# Nanobody design against ribosome-binding factor A

The target is ribosome-binding factor A from Actinomycetota, possibly a single domain of it: MPQGPRTERVGEGLREILAEAIHKLKDPRIGFVTITGVKVSRDLRVAWVSFTAFGDEAAKAGSRAALRSATPHLRHELGRQIRLKVVPELRFEEDDTLATGERIDRIIDRLHHEEGASHDA

The starting nanobody, numbered sequentially like the target and not by an antibody scheme: EVQLVESGGGLVQPGGSLTLSCAASGSIKGIAQMAWYRQAPGKKRELVAGINKFGYPSYMDSVKGRFTISRDNAKNSVYLQMNSLRAEDTAVYYCAAMKSLTAEFDYWGQGTLVTVSS

Structure prediction before any mutation:
Amino acid sequence: MPQGPRTERVGEGLREILAEAIHKLKDPRIGFVTITGVKVSRDLRVAWVSFTAFGDEAAKAGSRAALRSATPHLRHELGRQIRLKVVPELRFEEDDTLATGERIDRIIDRLHHEEGASHDA
Amino acid sequence: EVQLVESGGGLVQPGGSLTLSCAASGSIKGIAQMAWYRQAPGKKRELVAGINKFGYPSYMDSVKGRFTISRDNAKNSVYLQMNSLRAEDTAVYYCAAMKSLTAEFDYWGQGTLVTVSS
């Protein structure tokens, strides 16, 4: 069990806030992205934000750059909406690089196993 | 609530062209992303093309260079121009819209059939 019930609820709340904030970004390089999940550390100091991007490699690189550039702004927006004493540091992780429709395919594949992605140093 | 209605499907010969239209019953200005999916009989539904609220398009590899997605917020419509059609493009094409970037499309059309056959 990588997450407890409290951290799962915090992660889901962050996911909704971040999806809304990313939706409002004016950087057109953001492209076609979705936020597939958020996991938080047990001390709530770090949030790992999983996302997918659709398109060719240039479009995906644009999405990654846009999210990286927006990270300070997104963390600030998160701080305005949550009541934690410390706003988590955001670390964006690209989930499976295939299209958004691949989410349906991943649900089918989950009958065999769950795809995990973590990339701490 | 937004309702999506596709049109423009039909029978076309290989190498031909079609323009699909997706008309929305409400404003699409606040919709985060719109997309065209397709599903051939016995196959999984696949994402063909997507477009964000700024009009930036994205495509699956097999249609890039042949298909063009566009969005007209004033007409509450999304289009898919399909050129150089192949038999493998035969499918029911669906328009979909996502209000939020949480990876689930909130609205789906009922589909329009495209058949590419000689």

Each effect described here reflects how a modelled interface is rated, so structures and outcomes alike are computed, not measured.

Round 1. Y56V, in CDR2, ranks better than the starting design and becomes the parent. The binder's Tyr56 lies against target Gly31, whereas the smaller valine only grazes target Pro28. The contacts do not explain the gain, though a bulky ring may be awkward to fit beside this target loop.

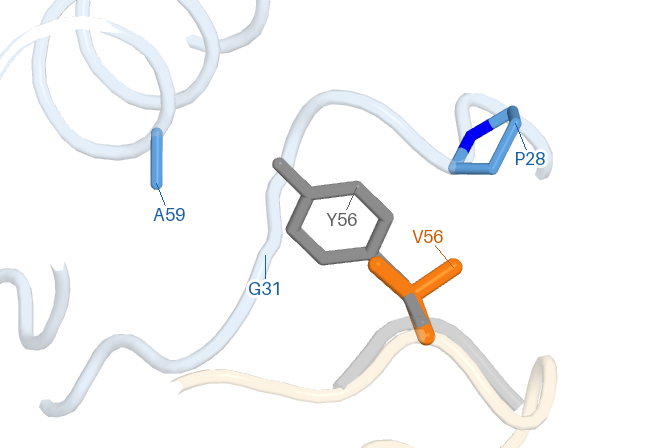
Y56V beside target Pro28 and Gly31, with the old side chain in gray, the new one in orange and target residues in blue. Each close-up shows one of several predicted models, with close polar atoms joined by dashes; some don't hold up in repeat predictions, and the text doesn't count them.

Round 2. S58V ranks worse than the parent and is dropped. In CDR2, Ser58 rests against target Phe54 and hydrogen-bonds to its backbone. Valine touches target Phe32 as well as Phe54, but it has no hydroxyl for that bond, and the binder's Met60 loses contact with target Phe54. The added nonpolar surface apparently does not repay these losses.

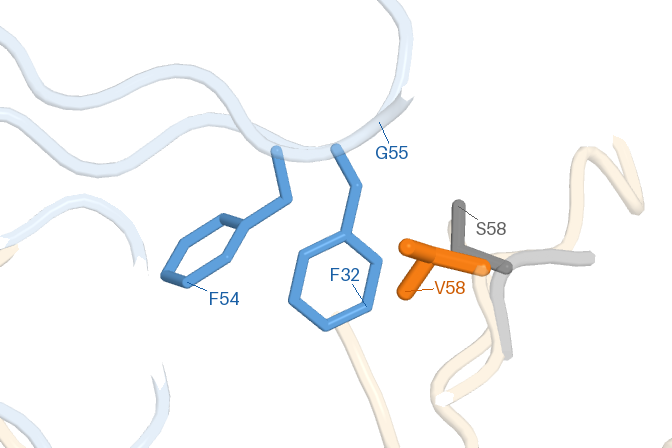
S58V near target Phe32, Phe54 and Gly55, with the old binder laid onto the new pose.

Round 3. T102A, in CDR3, leaves the ranking about the same, so the parent keeps threonine. Both residues hydrogen-bond through their backbone to Arg15, in a target helix, and alanine also rests against it. A main-chain bond needs no particular side chain, which probably explains the tolerance.

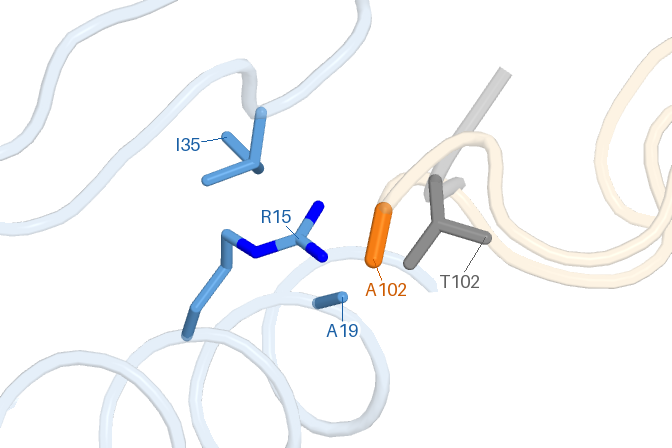
T102A with target Arg15, Ala19 and Ile35.

Round 4. F54L+T102A ranks level with the parent, and neither change is kept. The binder's Phe54, in CDR2, spans target loop residues Lys26, Asp27 and Pro28, while leucine reaches only Lys26. Ala102 behaves as before. Nearby, binder Asn52 trades its packing against target Gly31 for a bond to the backbone of target Ile30. Binder Lys53 loses its bond to target His23, and framework Leu47 meets target Phe32. These gains and losses may cancel.

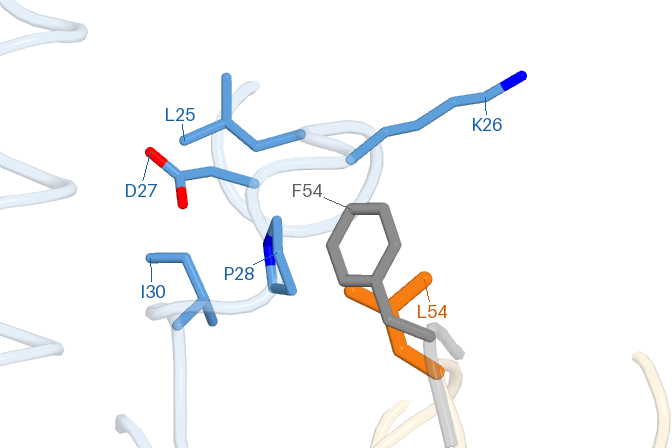
F54L beside target residues Leu25 to Pro28 and Ile30.

Round 5. With M34L+L101D, the design ranks far worse. In the parent, Leu101 of CDR3 sits against target helix residues Ala19, Ile22 and His23 and pairs its backbone with that of target Ile35, while Met34 of CDR1 only brushes target Phe32. The variant cannot be placed reliably on the target. A charge on that largely nonpolar helix patch is the likelier cause, although neither change is tested alone.

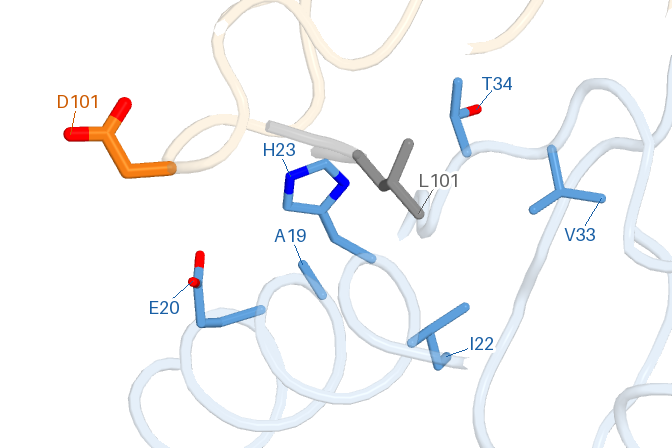
L101D laid onto the parent's pose, near target Ala19, Ile22 and His23.

Round 6. S58R ranks far worse than the parent. Serine's close fit and hydrogen bond at target Phe54 give way to an uncertain arrangement of the two proteins, so no new contacts can be read. Arginine is long and charged, and there is plausibly too little room for it beside target Phe32 and Phe54.

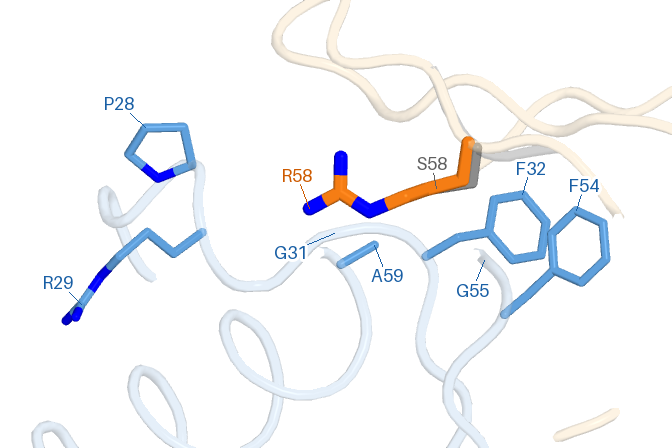
S58R laid onto the parent's pose, near target Phe32, Phe54 and Gly55.

Round 7. A103G makes little difference to the ranking and is not carried forward. The methyl group of Ala103, in CDR3, lies against Thr34 on a target strand, and glycine hardly reaches that residue. This small contact seems to contribute little.

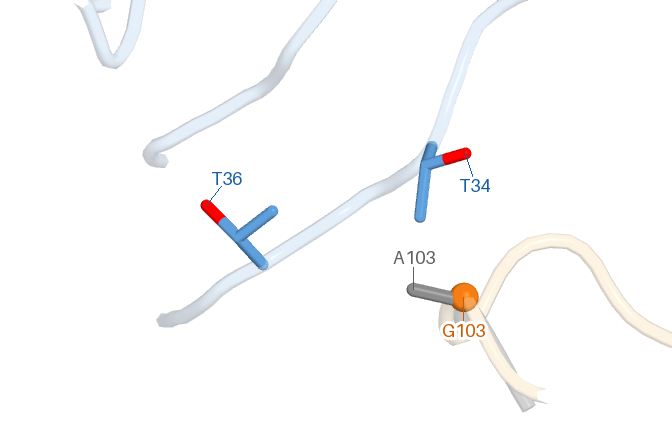
A103G with target Thr34 and Thr36.

Round 8. K53H+F54E ranks about the same, and the parent stands. Like lysine, His53 leans on target His23, but it lacks the bond to that residue's backbone. Glu54 makes no lasting contact where phenylalanine covers target Lys26 to Pro28. Meanwhile, binder Leu47 gains contact with target Phe32, and binder Asn52 bonds to the backbone of target Ile30. Either these compensate, or the lost contacts matter little in this parent.

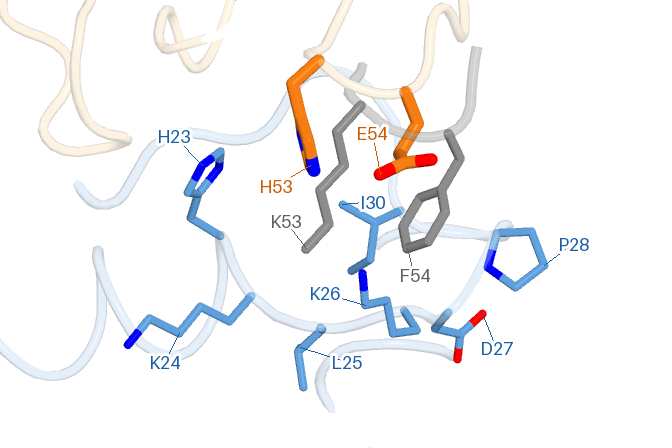
K53H+F54E beside target residues His23 to Pro28 and Ile30.

Round 9. The pair A35R+L101N ranks far worse. The parent's Ala35, in CDR1, touches target Phe32, and its Leu101 covers the target helix; the variant has no dependable pose. Both changes put polar groups into largely nonpolar contacts, and arginine adds considerable bulk. Either could be responsible. The result agrees with round 5 on the value of Leu101, again without isolating it.

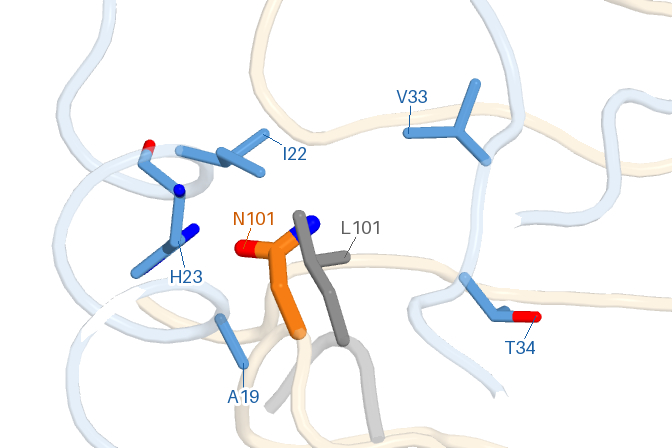
L101N laid onto the parent's pose, near target Ala19, Ile22 and His23.

Round 10. Q33D, in CDR1, ranks far worse on its own. Gln33 lies against target Phe32 and hydrogen-bonds to the backbone of target Val33, but with aspartate the prediction settles on no clear complex. Aspartate is shorter, is charged and lacks the amide's hydrogen-bond donor, so it probably cannot satisfy the target strand as glutamine does.

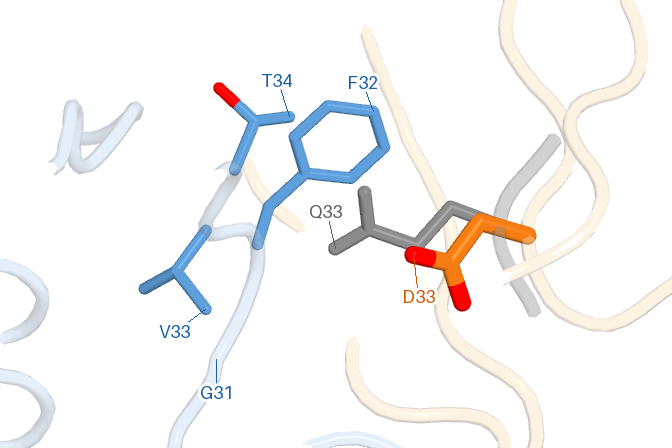
Q33D laid onto the parent's pose, beside target residues Gly31 to Thr34.

Round 11. G55S+T102Y ranks worse and is set aside. Binder position 55, in CDR2, has no consistent target contact as either glycine or serine. Tyr102 spreads over target Arg15, Ala19 and Ile35, but the backbone bond to Arg15 disappears, and binder Leu101 loses touch with target Ala19. The ring may be crowding its neighbour off the helix, though an effect of Ser55 on loop shape cannot be excluded.

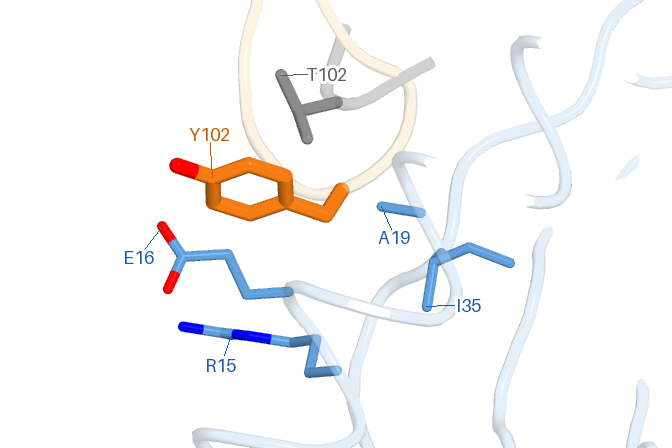
T102Y with target Arg15, Glu16, Ala19 and Ile35.

Round 12. After K53N the ranking is essentially unchanged, and lysine stays. Asparagine keeps the contact with target His23 but not the bond to its backbone. Binder Leu47 again picks up target Phe32, binder Asn52 swaps packing at target Gly31 for a bond to target Ile30, and binder Phe54 leaves target Pro28. As in round 8, the charge and hydrogen bond of Lys53 appear dispensable.

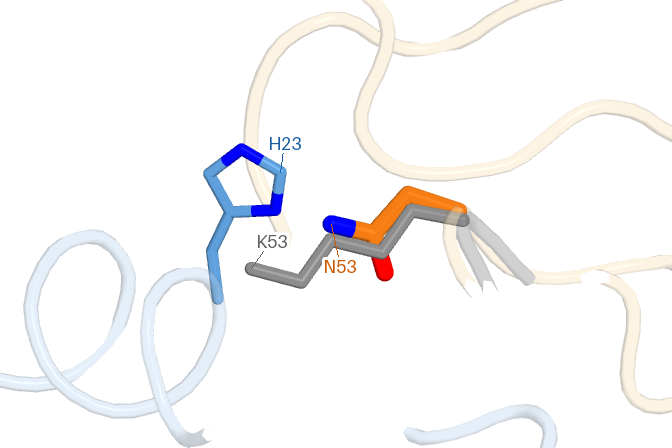
K53N at target His23, with the old binder laid onto the new pose.

Round 13. For S58D+Y59W, the ranking is far worse. The parent's Ser58 bonds to the backbone of target Phe54, while its Tyr59 only skims target Phe54, Gly55 and Asp56. No trustworthy pose emerges for the variant. A carboxylate may be unwelcome beside the target's aromatic rings and acidic Asp56, which would fit the poor showing of other replacements for Ser58, but the tryptophan could also contribute.

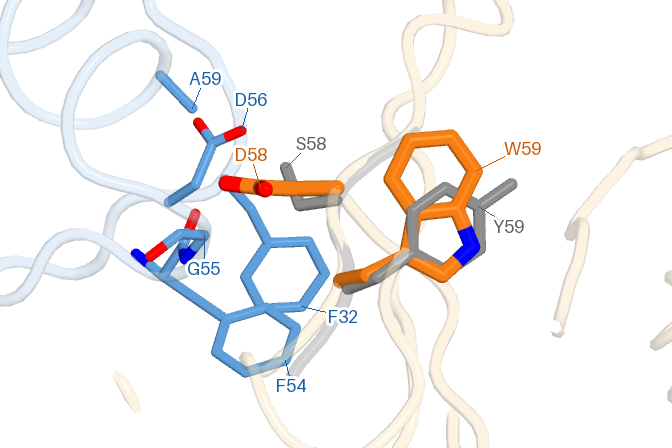
S58D+Y59W laid onto the parent's pose, near target Phe32, Phe54, Gly55 and Asp56.

Round 14. K53W+F105M ranks far better and becomes the parent. Whereas Lys53 contacts only target His23, tryptophan keeps the bond to that backbone and lies against target Ile22, His23, Ile30 and Val33. In CDR3, Met105 settles onto target Phe32, which Phe105 scarcely reaches. Binder Leu47 also meets that ring, binder Asn52 and Ser58 gain bonds to the backbones of target Ile30 and Phe32 respectively, and binder Met98 loses target Thr34. The indole plausibly fills a nonpolar hollow between helix and strand that lysine, histidine and asparagine leave open. Since neither change is made alone, the credit belongs to the pair.

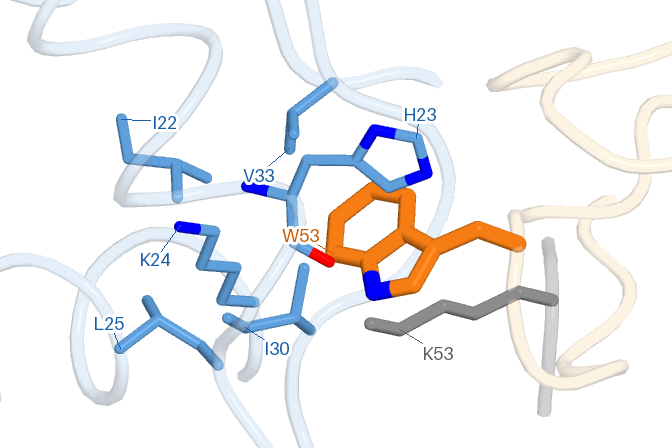
K53W among target Ile22, His23, Leu25, Ile30 and Val33.

Round 15. F54L ranks better than the new parent and is carried forward. The binder's Phe54 now lies on target Asp27 and Pro28, and leucine contacts target Lys26 instead, while binder Ser58 loses its bond to target Phe32. These contacts offer no clear reason for the gain. The same change is neutral alongside T102A in round 4, so its value may depend on context, perhaps on the neighbouring Trp53.

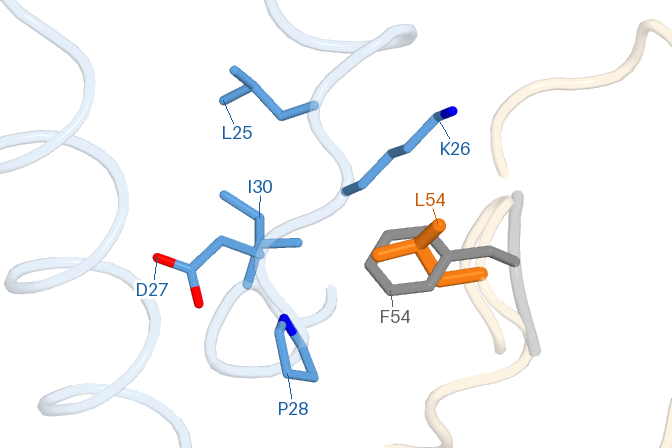
F54L with target Lys26, Asp27 and Pro28.

Round 16. N52L, in CDR2, ranks far worse. The parent's Asn52 sits against target Gly31 and hydrogen-bonds to the backbones of target Ile30 and Gly31. With leucine, the binder's placement becomes uncertain. Leucine is similar in size but its side chain forms no hydrogen bonds, which suggests that this stretch of target backbone needs a polar partner.

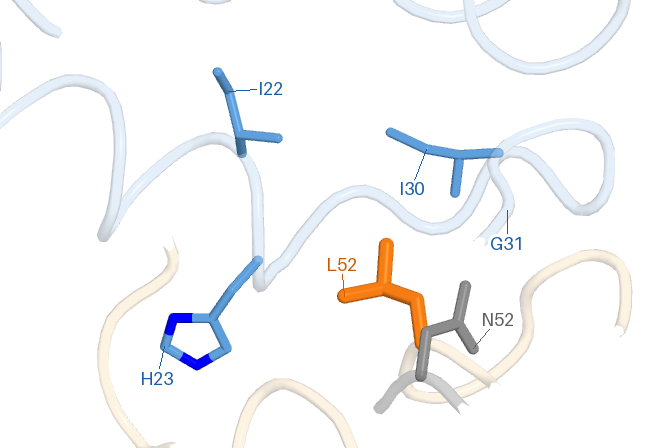
N52L near target Ile22, His23, Ile30 and Gly31.

Round 17. T102D ranks on a par with the parent and is not adopted. Here Thr102 simply rests against target Arg15. Aspartate keeps that contact, adds a bond to it through its own backbone and touches target Ala19. No salt bridge appears despite the opposite charges, and as with alanine, the extra contact brings no clear benefit.

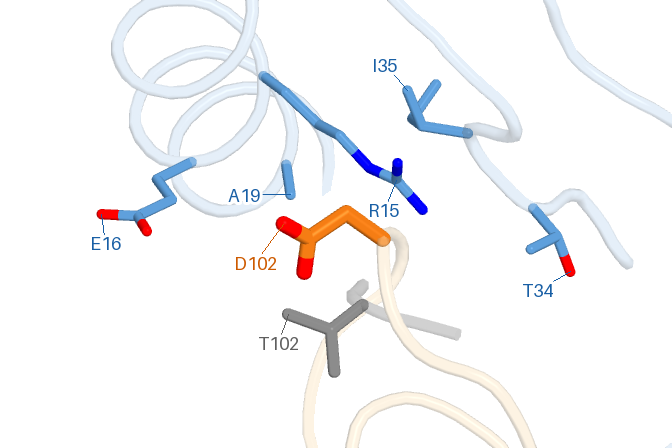
T102D with target Arg15, Glu16 and Ala19.

Round 18. N52M+Y59A ranks far worse, leaving the parent in place. Methionine removes the amide that bonds to target Ile30 and Gly31, and alanine removes a ring that lightly touches target Phe54 to Asp56. The modelled complex is too uncertain to show new contacts. Given round 16, losing Asn52 could be enough to explain the result, though Y59A may add to it.

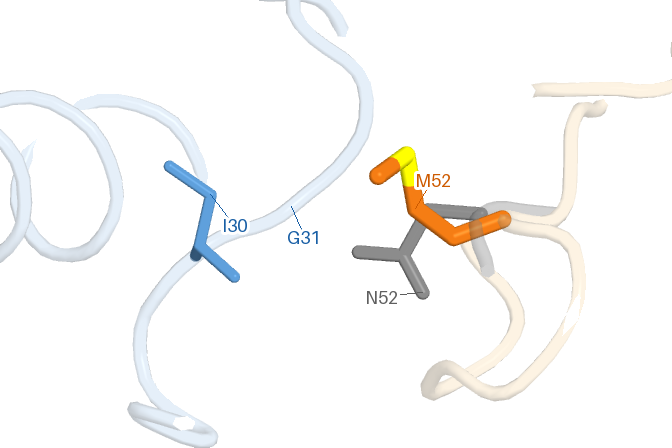
N52M laid onto the parent's pose, beside target Ile30 and Gly31.

The best design is the one from round 15, which carries K53W+F54L+Y56V+F105M, ranks far better than the start and has a confidently predicted interface: EVQLVESGGGLVQPGGSLTLSCAASGSIKGIAQMAWYRQAPGKKRELVAGINWLGVPSYMDSVKGRFTISRDNAKNSVYLQMNSLRAEDTAVYYCAAMKSLTAEMDYWGQGTLVTVSS

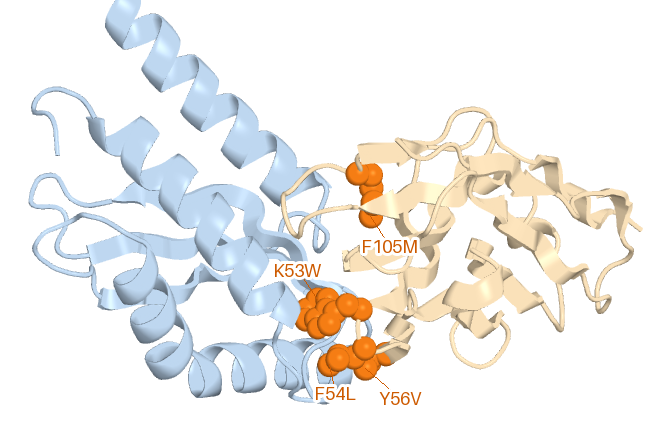
The final complex, with the target in pale blue, the binder in pale orange and the side chains that differ from the start as orange spheres.

Against this target, the predictions favor a binder that covers the nonpolar surface around target Ile22 and Phe32 while hydrogen-bonding to the nearby backbone. On the helix side, that means large hydrophobic side chains. Binder Trp53 lies on target Ile22, His23 and Ile30 and bonds to the backbones of His23 and Leu25, while binder Leu101 covers target Ala19, Ile22 and His23. Binder Ala35, Leu47 and Met105 surround target Phe32. The support for Trp53, Leu101, Ala35 and Met105 comes from paired changes. Framework Met60 on target Phe54, and the salt bridge from Lys64 to target Asp56, are present but untested.

The clearest single-position preferences are for neutral polar residues on the binder: Gln33 at the backbone of target Val33, Asn52 at target Ile30 and Gly31, and a small serine at 58 beside target Phe54. Near the target's Lys26 to Pro28 loop, the predictions favor valine at binder position 56 and, in the final context, leucine at 54. Binder position 102 accepts threonine, alanine or aspartate, and 103 accepts alanine or glycine.

The predictions disfavor aspartate at binder position 33, hydrophobic replacements for Asn52, and valine or arginine at 58. On the weaker evidence of paired changes, they also argue against polar residues at 101, arginine at 35, aspartate at 58 and a bulky ring at 102.